# Designing a nanobody against a DUF2190 family protein

The target is a DUF2190 family protein: MAKLIQTGHQIDYTPGADVAAGAVVVQGGLVGVAHTVIPANTLGSLGVSGVYQFDKAAGGGTAIAVGVNAYWDAAESEATADDDEGGNVLLGKAVATAGDAATTVNVLLGN

The starting nanobody, numbered sequentially along its chain: QVQLQESGGGLVQAGGSLRLSCAASGNTFSTDDMGWYRQAPGKEREFVAAIYIDRPNKYADSVKGRFTISRDNAKNTVYLQMNSLKPEDTAVYYCASAEDDYWGQGTQVTVSS

Co-folded model of the target and the binder:
Amino acid sequence: MAKLIQTGHQIDYTPGADVAAGAVVVQGGLVGVAHTVIPANTLGSLGVSGVYQFDKAAGGGTAIAVGVNAYWDAAESEATADDDEGGNVLLGKAVATAGDAATTVNVLLGN
Amino acid sequence: QVQLQESGGGLVQAGGSLRLSCAASGNTFSTDDMGWYRQAPGKEREFVAAIYIDRPNKYADSVKGRFTISRDNAKNTVYLQMNSLKPEDTAVYYCASAEDDYWGQGTQVTVSS
């Protein structure tokens, strides 16, 4: 048996430490983005659907073409096409090509 | 179409300064986010600095505190002020439009020890 709890564009989240606006929060394979600051131990929300702009490494070999899976490199706080052999969590698909010069990429979250 | 033209490169002694310019021409003024990149022989192009309309400027760690990116929107020109230059900064410097992946032809910077 199942019942609708909420529509699923945003989810409740109570962090153990302060979360900055724009921060990427990963809970297993679930990717969320804080739209506003969430203070520690305070009920806030994470966006879990939609197109978000993420920081991206720039330079040779860094392009992420439209439709390619983008992954979150938590160590660098950047999106990348490199899944790091499963070490980087899937964000979703890039919705436009971000070339070698680009320092951001727009990704449709694939939760 | 957009044409990007770098200028201001040259030979300089370590500790010196140079100011690079990147002028956009040949079209309407659709310069949004712009960046500087460099390529040393045998290496891939690397990011140096970026300037945005609505975000703080971004710098590679290797140049923070020494390089400053700026823009003059009236002239459709982006600048890179390079201070405290090191031999490791020797490279061809390119400007690029991040959105359209357009690149200039580059300007050589050589820092002698």

All structures and outcomes here come from computational prediction, so real binding may differ.

1. Looking at R55W, the predicted binding verdict is strongly unfavorable. In the starting design, our reference, Arg55 in the binder's CDR2 loop forms a salt bridge with target Asp55. Tryptophan has no charge to offer that carboxylate, and the variant cannot be placed reliably on the target. This is the reference's only salt bridge across the interface, which may explain the cost of losing it.

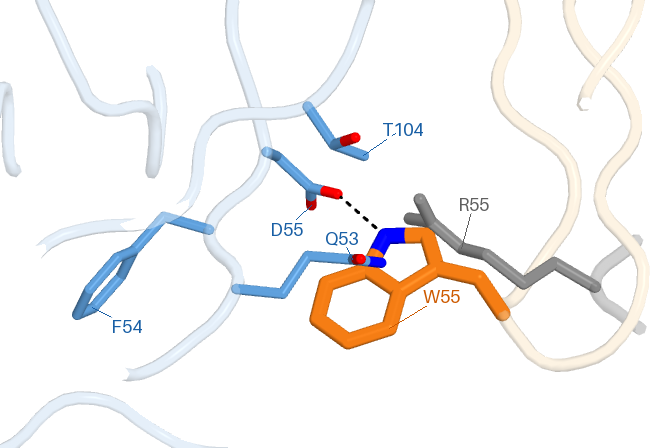
R55W beside target Gln53, Phe54, Asp55 and Thr104, with the old side chain gray, the new one orange and target residues blue. Throughout, dashed lines are the polar contacts of just the one model drawn; the text goes by what most predictions agree on, which may be fewer bonds.

2. Consider A98N, which is expected to worsen binding sharply. Binder Ala98, in CDR3, just grazes target Ala101 and Ala102. With asparagine there, no convincing complex emerges. A larger, polar amide plausibly fits poorly beside two small nonpolar side chains, where it could lose contact with water without gaining hydrogen bonds in return.

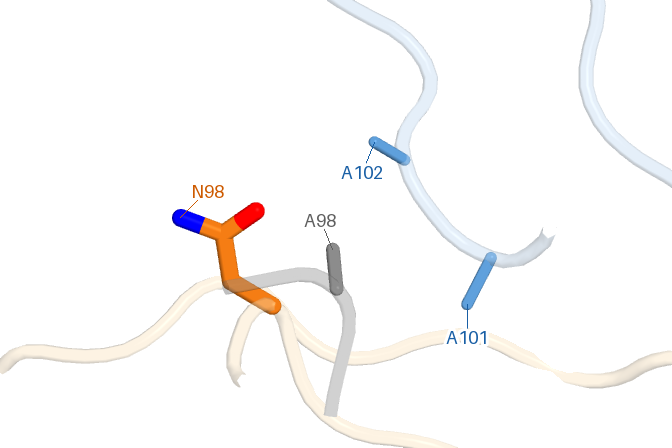
A98N overlaid on the reference pose, near target Ala101 and Ala102.

3. The modelled consequence of R55L is greatly weakened binding. Leucine keeps some of the greasy character of the arginine stem but drops the charged tip that pairs with target Asp55. The binder's position becomes uncertain, suggesting that hydrocarbon alone cannot stand in for the salt bridge in this reference.

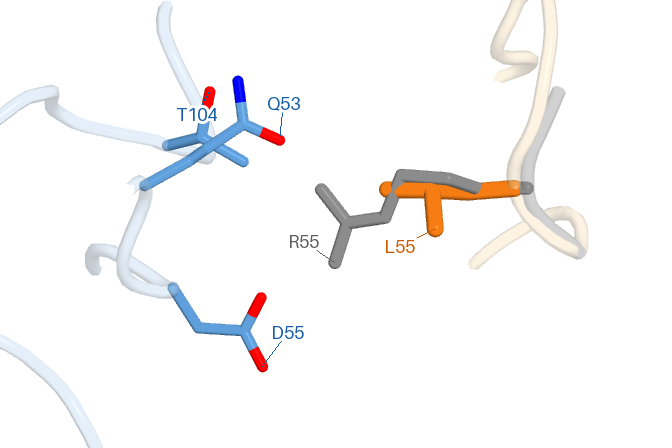
R55L laid onto the reference pose, with target Gln53, Asp55 and Thr104.

4. Introduced into the binder, A98Y gives a predicted affinity that is severely compromised. A methyl group that lightly meets target Ala101 and Ala102 gives way to a bulky aromatic side chain, and no dependable binding mode remains. Tyrosine and asparagine differ in chemistry but both outsize alanine, so crowding against this target loop is a reasonable guess.

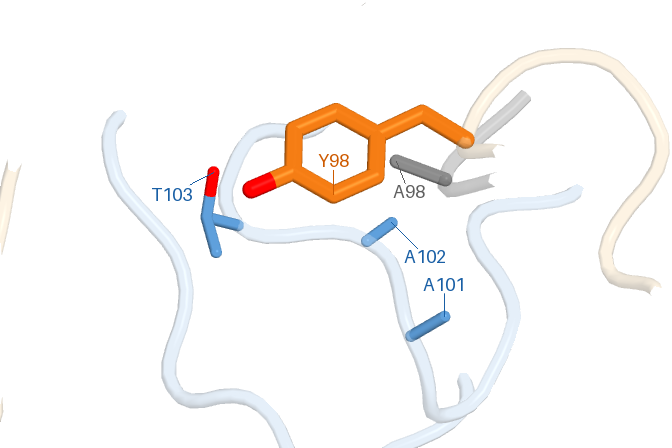
A98Y superimposed on the reference pose, beside target Ala101, Ala102 and Thr103.

5. For R55W together with A98N, the computed binding verdict is heavily unfavorable. The variant gives up the salt bridge to target Asp55 and enlarges the residue facing target Ala101 and Ala102. Each mutation already unsettles the complex alone, and neither rescues the other.

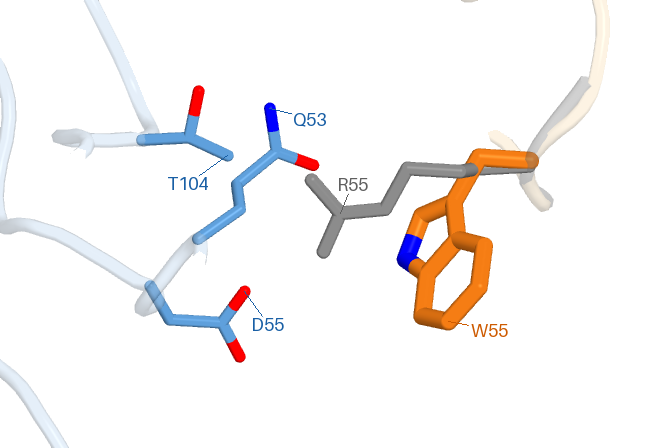
R55W from the double variant, laid onto the reference pose near target Gln53, Asp55 and Thr104.

6. Consider K58L, which is predicted to leave binding about where it is. Binder Lys58, in CDR2, makes only glancing contact with target Lys56, Glu78 and Thr103. Leucine instead rests against target Ala58, a natural partner for a nonpolar side chain, and the binder adopts a different pose. The rearrangement brings no clear advantage, so the reference keeps its lysine.

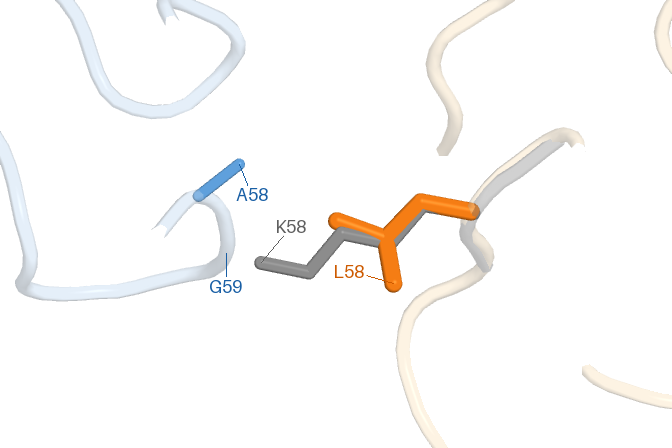
K58L near target Ala58 and Gly59, with the old binder laid onto the new pose.

7. The expected consequence of Y52K with R55H is much weaker binding. These CDR2 mutations remove both the hydrogen bond from binder Tyr52 to target Thr103 and the arginine that pairs with target Asp55. Histidine is shorter than arginine and mostly uncharged at neutral pH, and the new lysine apparently does not compensate. With no trustworthy structure for the variant, the blame cannot be divided.

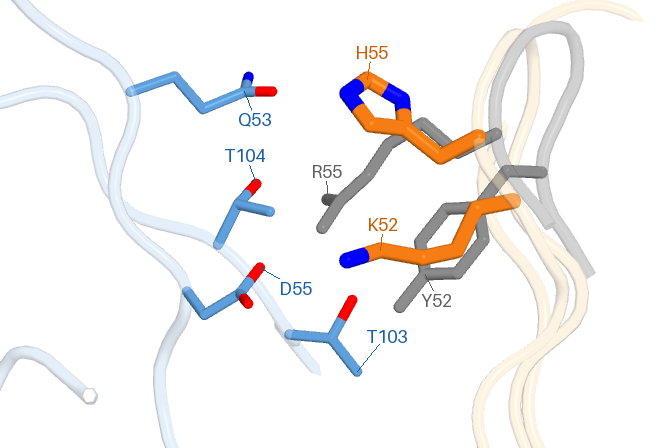
Y52K and R55H with target Gln53, Asp55, Thr103 and Thr104.

8. Introduced on its own, R55S gives a computed affinity that is badly compromised. Serine can form hydrogen bonds, but it is neutral and probably too short to reach target Asp55 as arginine does. The binder finds no settled placement, so simply keeping this position polar seems insufficient.

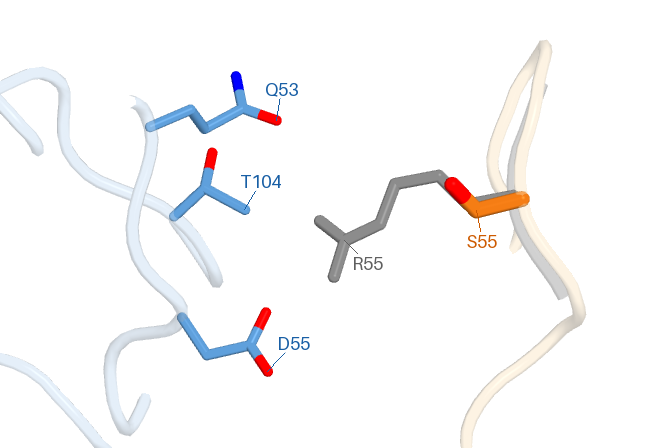
R55S next to target Gln53, Asp55 and Thr104.

9. Looking at A98L plus D101E, the predicted binding verdict is decidedly unfavorable. In the reference's CDR3, Ala98 brushes target Ala101 and Ala102, while Asp101 skims target Gly99, Asp100 and Ala101. Both side chains grow, and the complex becomes poorly defined. Leucine may crowd the loop, and glutamate may bring its negative charge closer to target Asp100, but neither effect is isolated here.

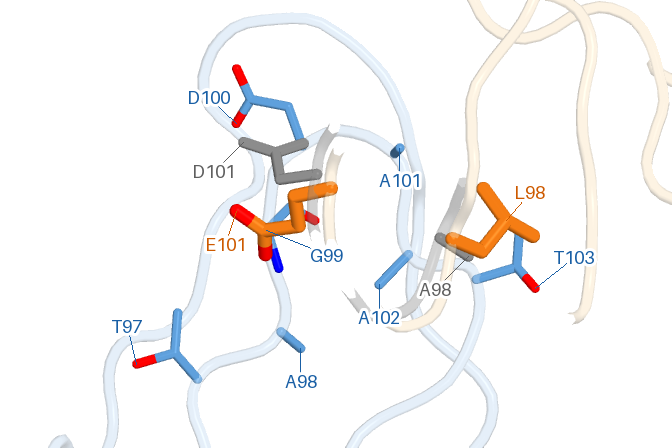
A98L and D101E overlaid on the reference pose, along the target stretch from Thr97 to Thr103.

10. Consider A50G, which is modelled as worsening binding drastically. Binder Ala50, in CDR2, has only a faint contact with target Thr103, yet deleting its methyl group leaves no reliable complex. That contact hardly explains so large an effect. Glycine might loosen the backbone that supports the rest of CDR2.

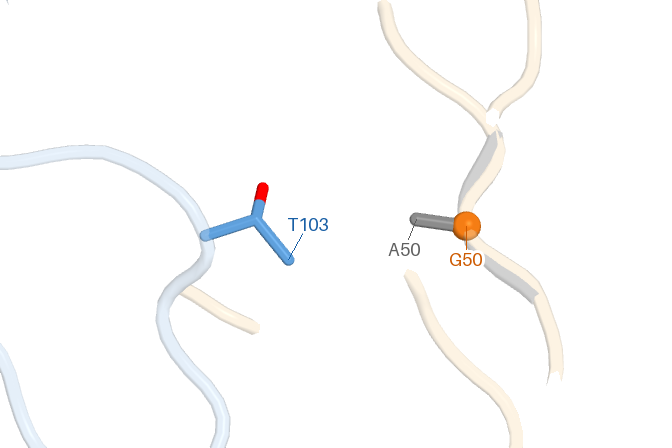
A50G laid onto the reference pose beside target Thr103.

11. The predicted consequence of K58R with S97T is severely weakened binding. Both mutations are conservative: binder position 58 stays positive near target Lys56, Glu78 and Thr103, while CDR3 position 97 gains a methyl group near target Ala101. The original contacts are marginal and the variant has no clear docking arrangement, so the cause remains unexplained.

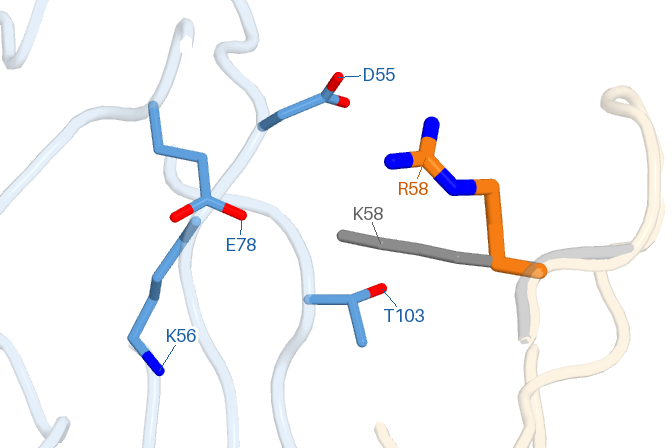
K58R from the double variant, overlaid on the reference pose with target Asp55, Lys56, Glu78 and Thr103.

12. Placed in the binder, R55F gives an expected affinity that is far lower. Phenylalanine offers a flat packing surface but cannot form a salt bridge with target Asp55, and the binding mode is again unresolved. Together with the tryptophan, leucine and serine results, this suggests that the target's aspartate needs a positive partner, which only Arg55 supplies in this reference.

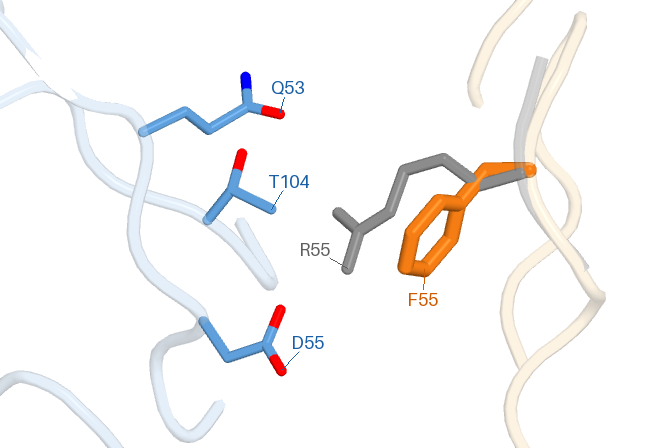
R55F superimposed on the reference pose, near target Gln53, Asp55 and Thr104.

13. Looking at S97Y, the computed binding verdict is neutral. Binder Ser97 scarcely reaches target Ala101, and the much larger tyrosine does no more. The ring presumably points away from the interface, which would explain why bulk is tolerated here but not at neighboring position 98. The mutation is not carried forward.

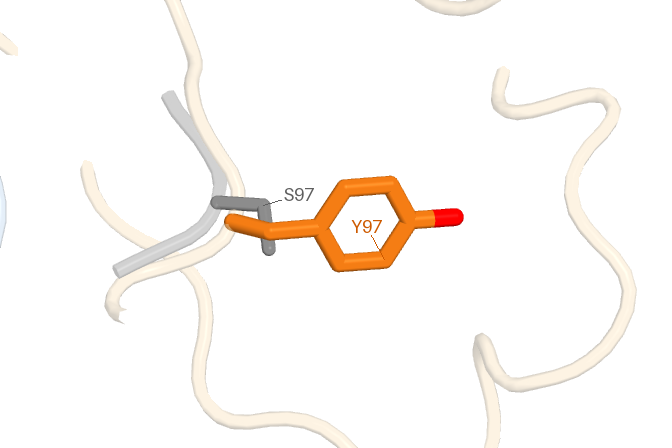
S97Y in the binder, with no target residue close enough to be drawn.

14. Consider Y52N with K58M, a pair predicted to worsen binding substantially. Asparagine may be too short to reproduce the hydrogen bond from binder Tyr52 to target Thr103, while methionine removes a positive charge near target Glu78. The variant yields no credible complex, and either mutation or both could be responsible. The starting design remains the reference.

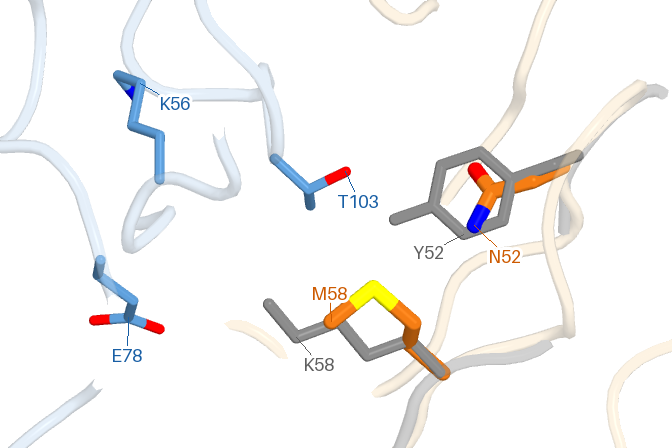
Y52N and K58M laid onto the reference pose, with target Lys56, Glu78 and Thr103.

15. The modelled consequence of Y52R is greatly strengthened binding. Arginine keeps a hydrogen bond to target Thr103, as tyrosine does, and adds a salt bridge to target Asp55. Its long side chain ends in a charged group with several hydrogen bond donors, which likely lets it serve both partners. Nearby, binder Arg55 now lies against target Gln53 and hydrogen bonds to its side chain and backbone. This variant becomes the reference.

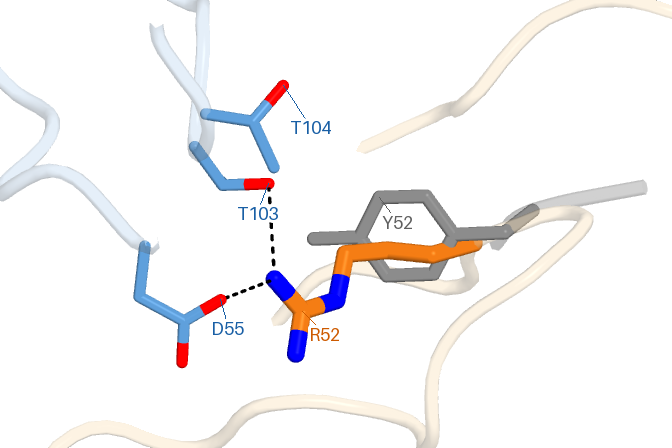
Y52R with target Asp55, Thr103 and Thr104.

16. Introduced into the new reference, R52W gives a predicted affinity that is deeply compromised. The arginine that links target Asp55 and Thr103 is gone, and the binder can no longer be positioned with any certainty. Lost charge is probably only part of the story, since the starting design manages with tyrosine here. The broader indole may fit poorly beside target Thr103. Arg52 stays.

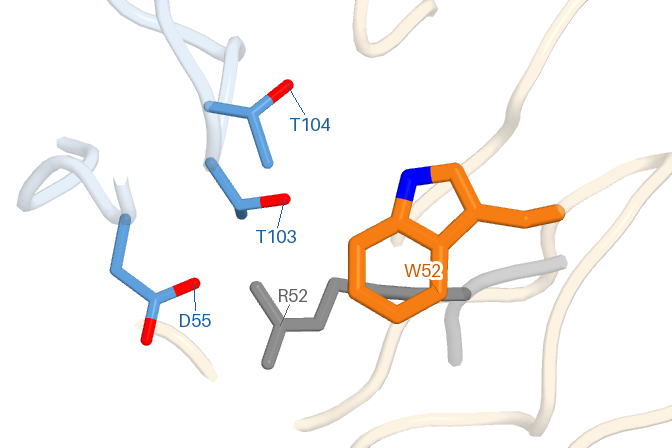
R52W beside target Asp55, Thr103 and Thr104.

17. Looking at D33Q with R55W, the expected binding verdict is favorable. In CDR1, binder Asp33 only grazes target Thr103, whereas the longer, neutral glutamine packs against it and hydrogen bonds to its side chain and to the backbone of target Ala101 and Thr103. Binder Trp55 gives up arginine's salt bridge and its bond to the target Gln53 backbone. It keeps a hydrogen bond to the Gln53 side chain and spreads across target Gln53, Phe54, Asp55 and Thr104. Meanwhile, binder Lys58 trades a hydrogen bond to the target Lys56 backbone for a salt bridge with Asp55, and binder Ala98 settles against target Ala102. Why is tryptophan acceptable now, unlike in the first variant? Plausibly, Arg52 and Lys58 satisfy the target's aspartate and free position 55 for packing, though neither mutation can be credited alone. Both pass into the new reference.

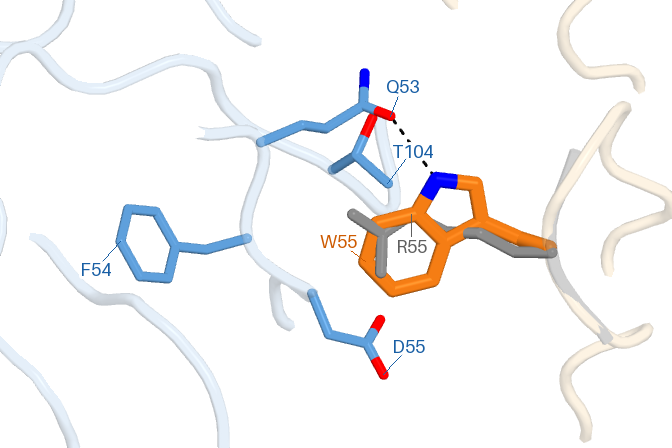
R55W from the double variant, with target Gln53, Phe54, Asp55 and Thr104.

18. Consider R52K, which is computed to leave binding roughly unchanged. Lysine loses arginine's salt bridge to target Asp55 and hydrogen bond to Thr103, and leans on target Thr104 instead. Elsewhere, binder Lys58 regains its bond to the target Lys56 backbone, and binder Ala98 packs against target Ala101. The losses may matter little because binder Lys58 and Gln33 still engage Asp55 and Thr103. The reference keeps Arg52.

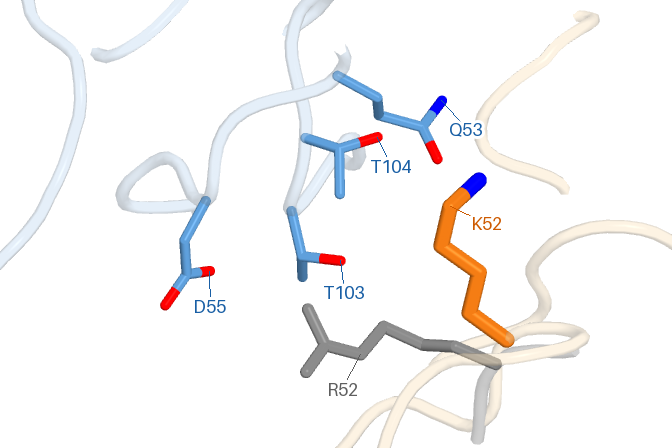
R52K near target Gln53, Asp55, Thr103 and Thr104.

The best design overall is variant 17, which carries D33Q, Y52R and R55W. Its interface is modelled with confidence, and it is predicted to bind far better than the starting nanobody.

Its sequence is: QVQLQESGGGLVQAGGSLRLSCAASGNTFSTDQMGWYRQAPGKEREFVAAIRIDWPNKYADSVKGRFTISRDNAKNTVYLQMNSLKPEDTAVYYCASAEDDYWGQGTQVTVSS

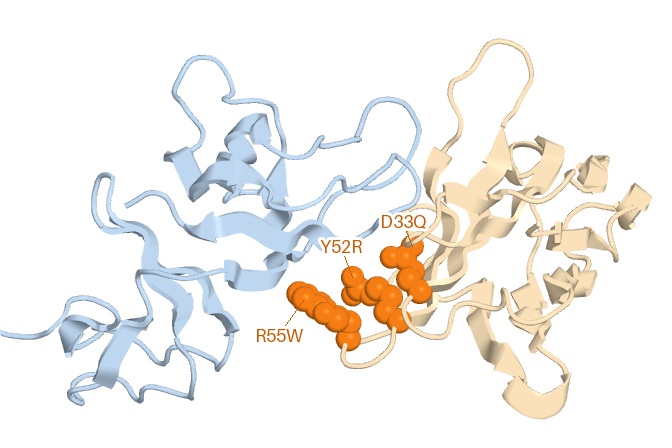
The whole final complex, with the target pale blue, the binder pale orange and the side chains from D33Q, Y52R and R55W as orange spheres.

What does this target want from a binder? The predictions favor, above all, a positive partner for target Asp55. Arginine at binder position 52 is the clearest single gain, reaching both that aspartate and target Thr103, while binder Lys58 pairs with target Asp55 and Glu78 in the best design. With those charges present, the predictions favor the combination of a hydrogen-bonding glutamine at position 33, facing the target loop from Ala101 to Thr103, and a broad tryptophan at position 55, covering the target strand from Gln53 to Asp55. In that setting, lysine also serves at position 52.

The binder's framework supports the modelled interface in both the starting and best designs, although no variant tests it. Tyr37 hydrogen bonds to the backbone of target Ala101 and, along with Trp103, packs against that residue. Binder Phe47 covers target Ala58 and Thr103, and the backbone of binder Arg45 hydrogen bonds to that of target Gly60.

The predictions also favor keeping alanine at binder positions 50 and 98. They argue against glycine at 50, larger side chains at 98, tryptophan at 52, and removing Arg55 before another residue is in place to pair with the target's Asp55.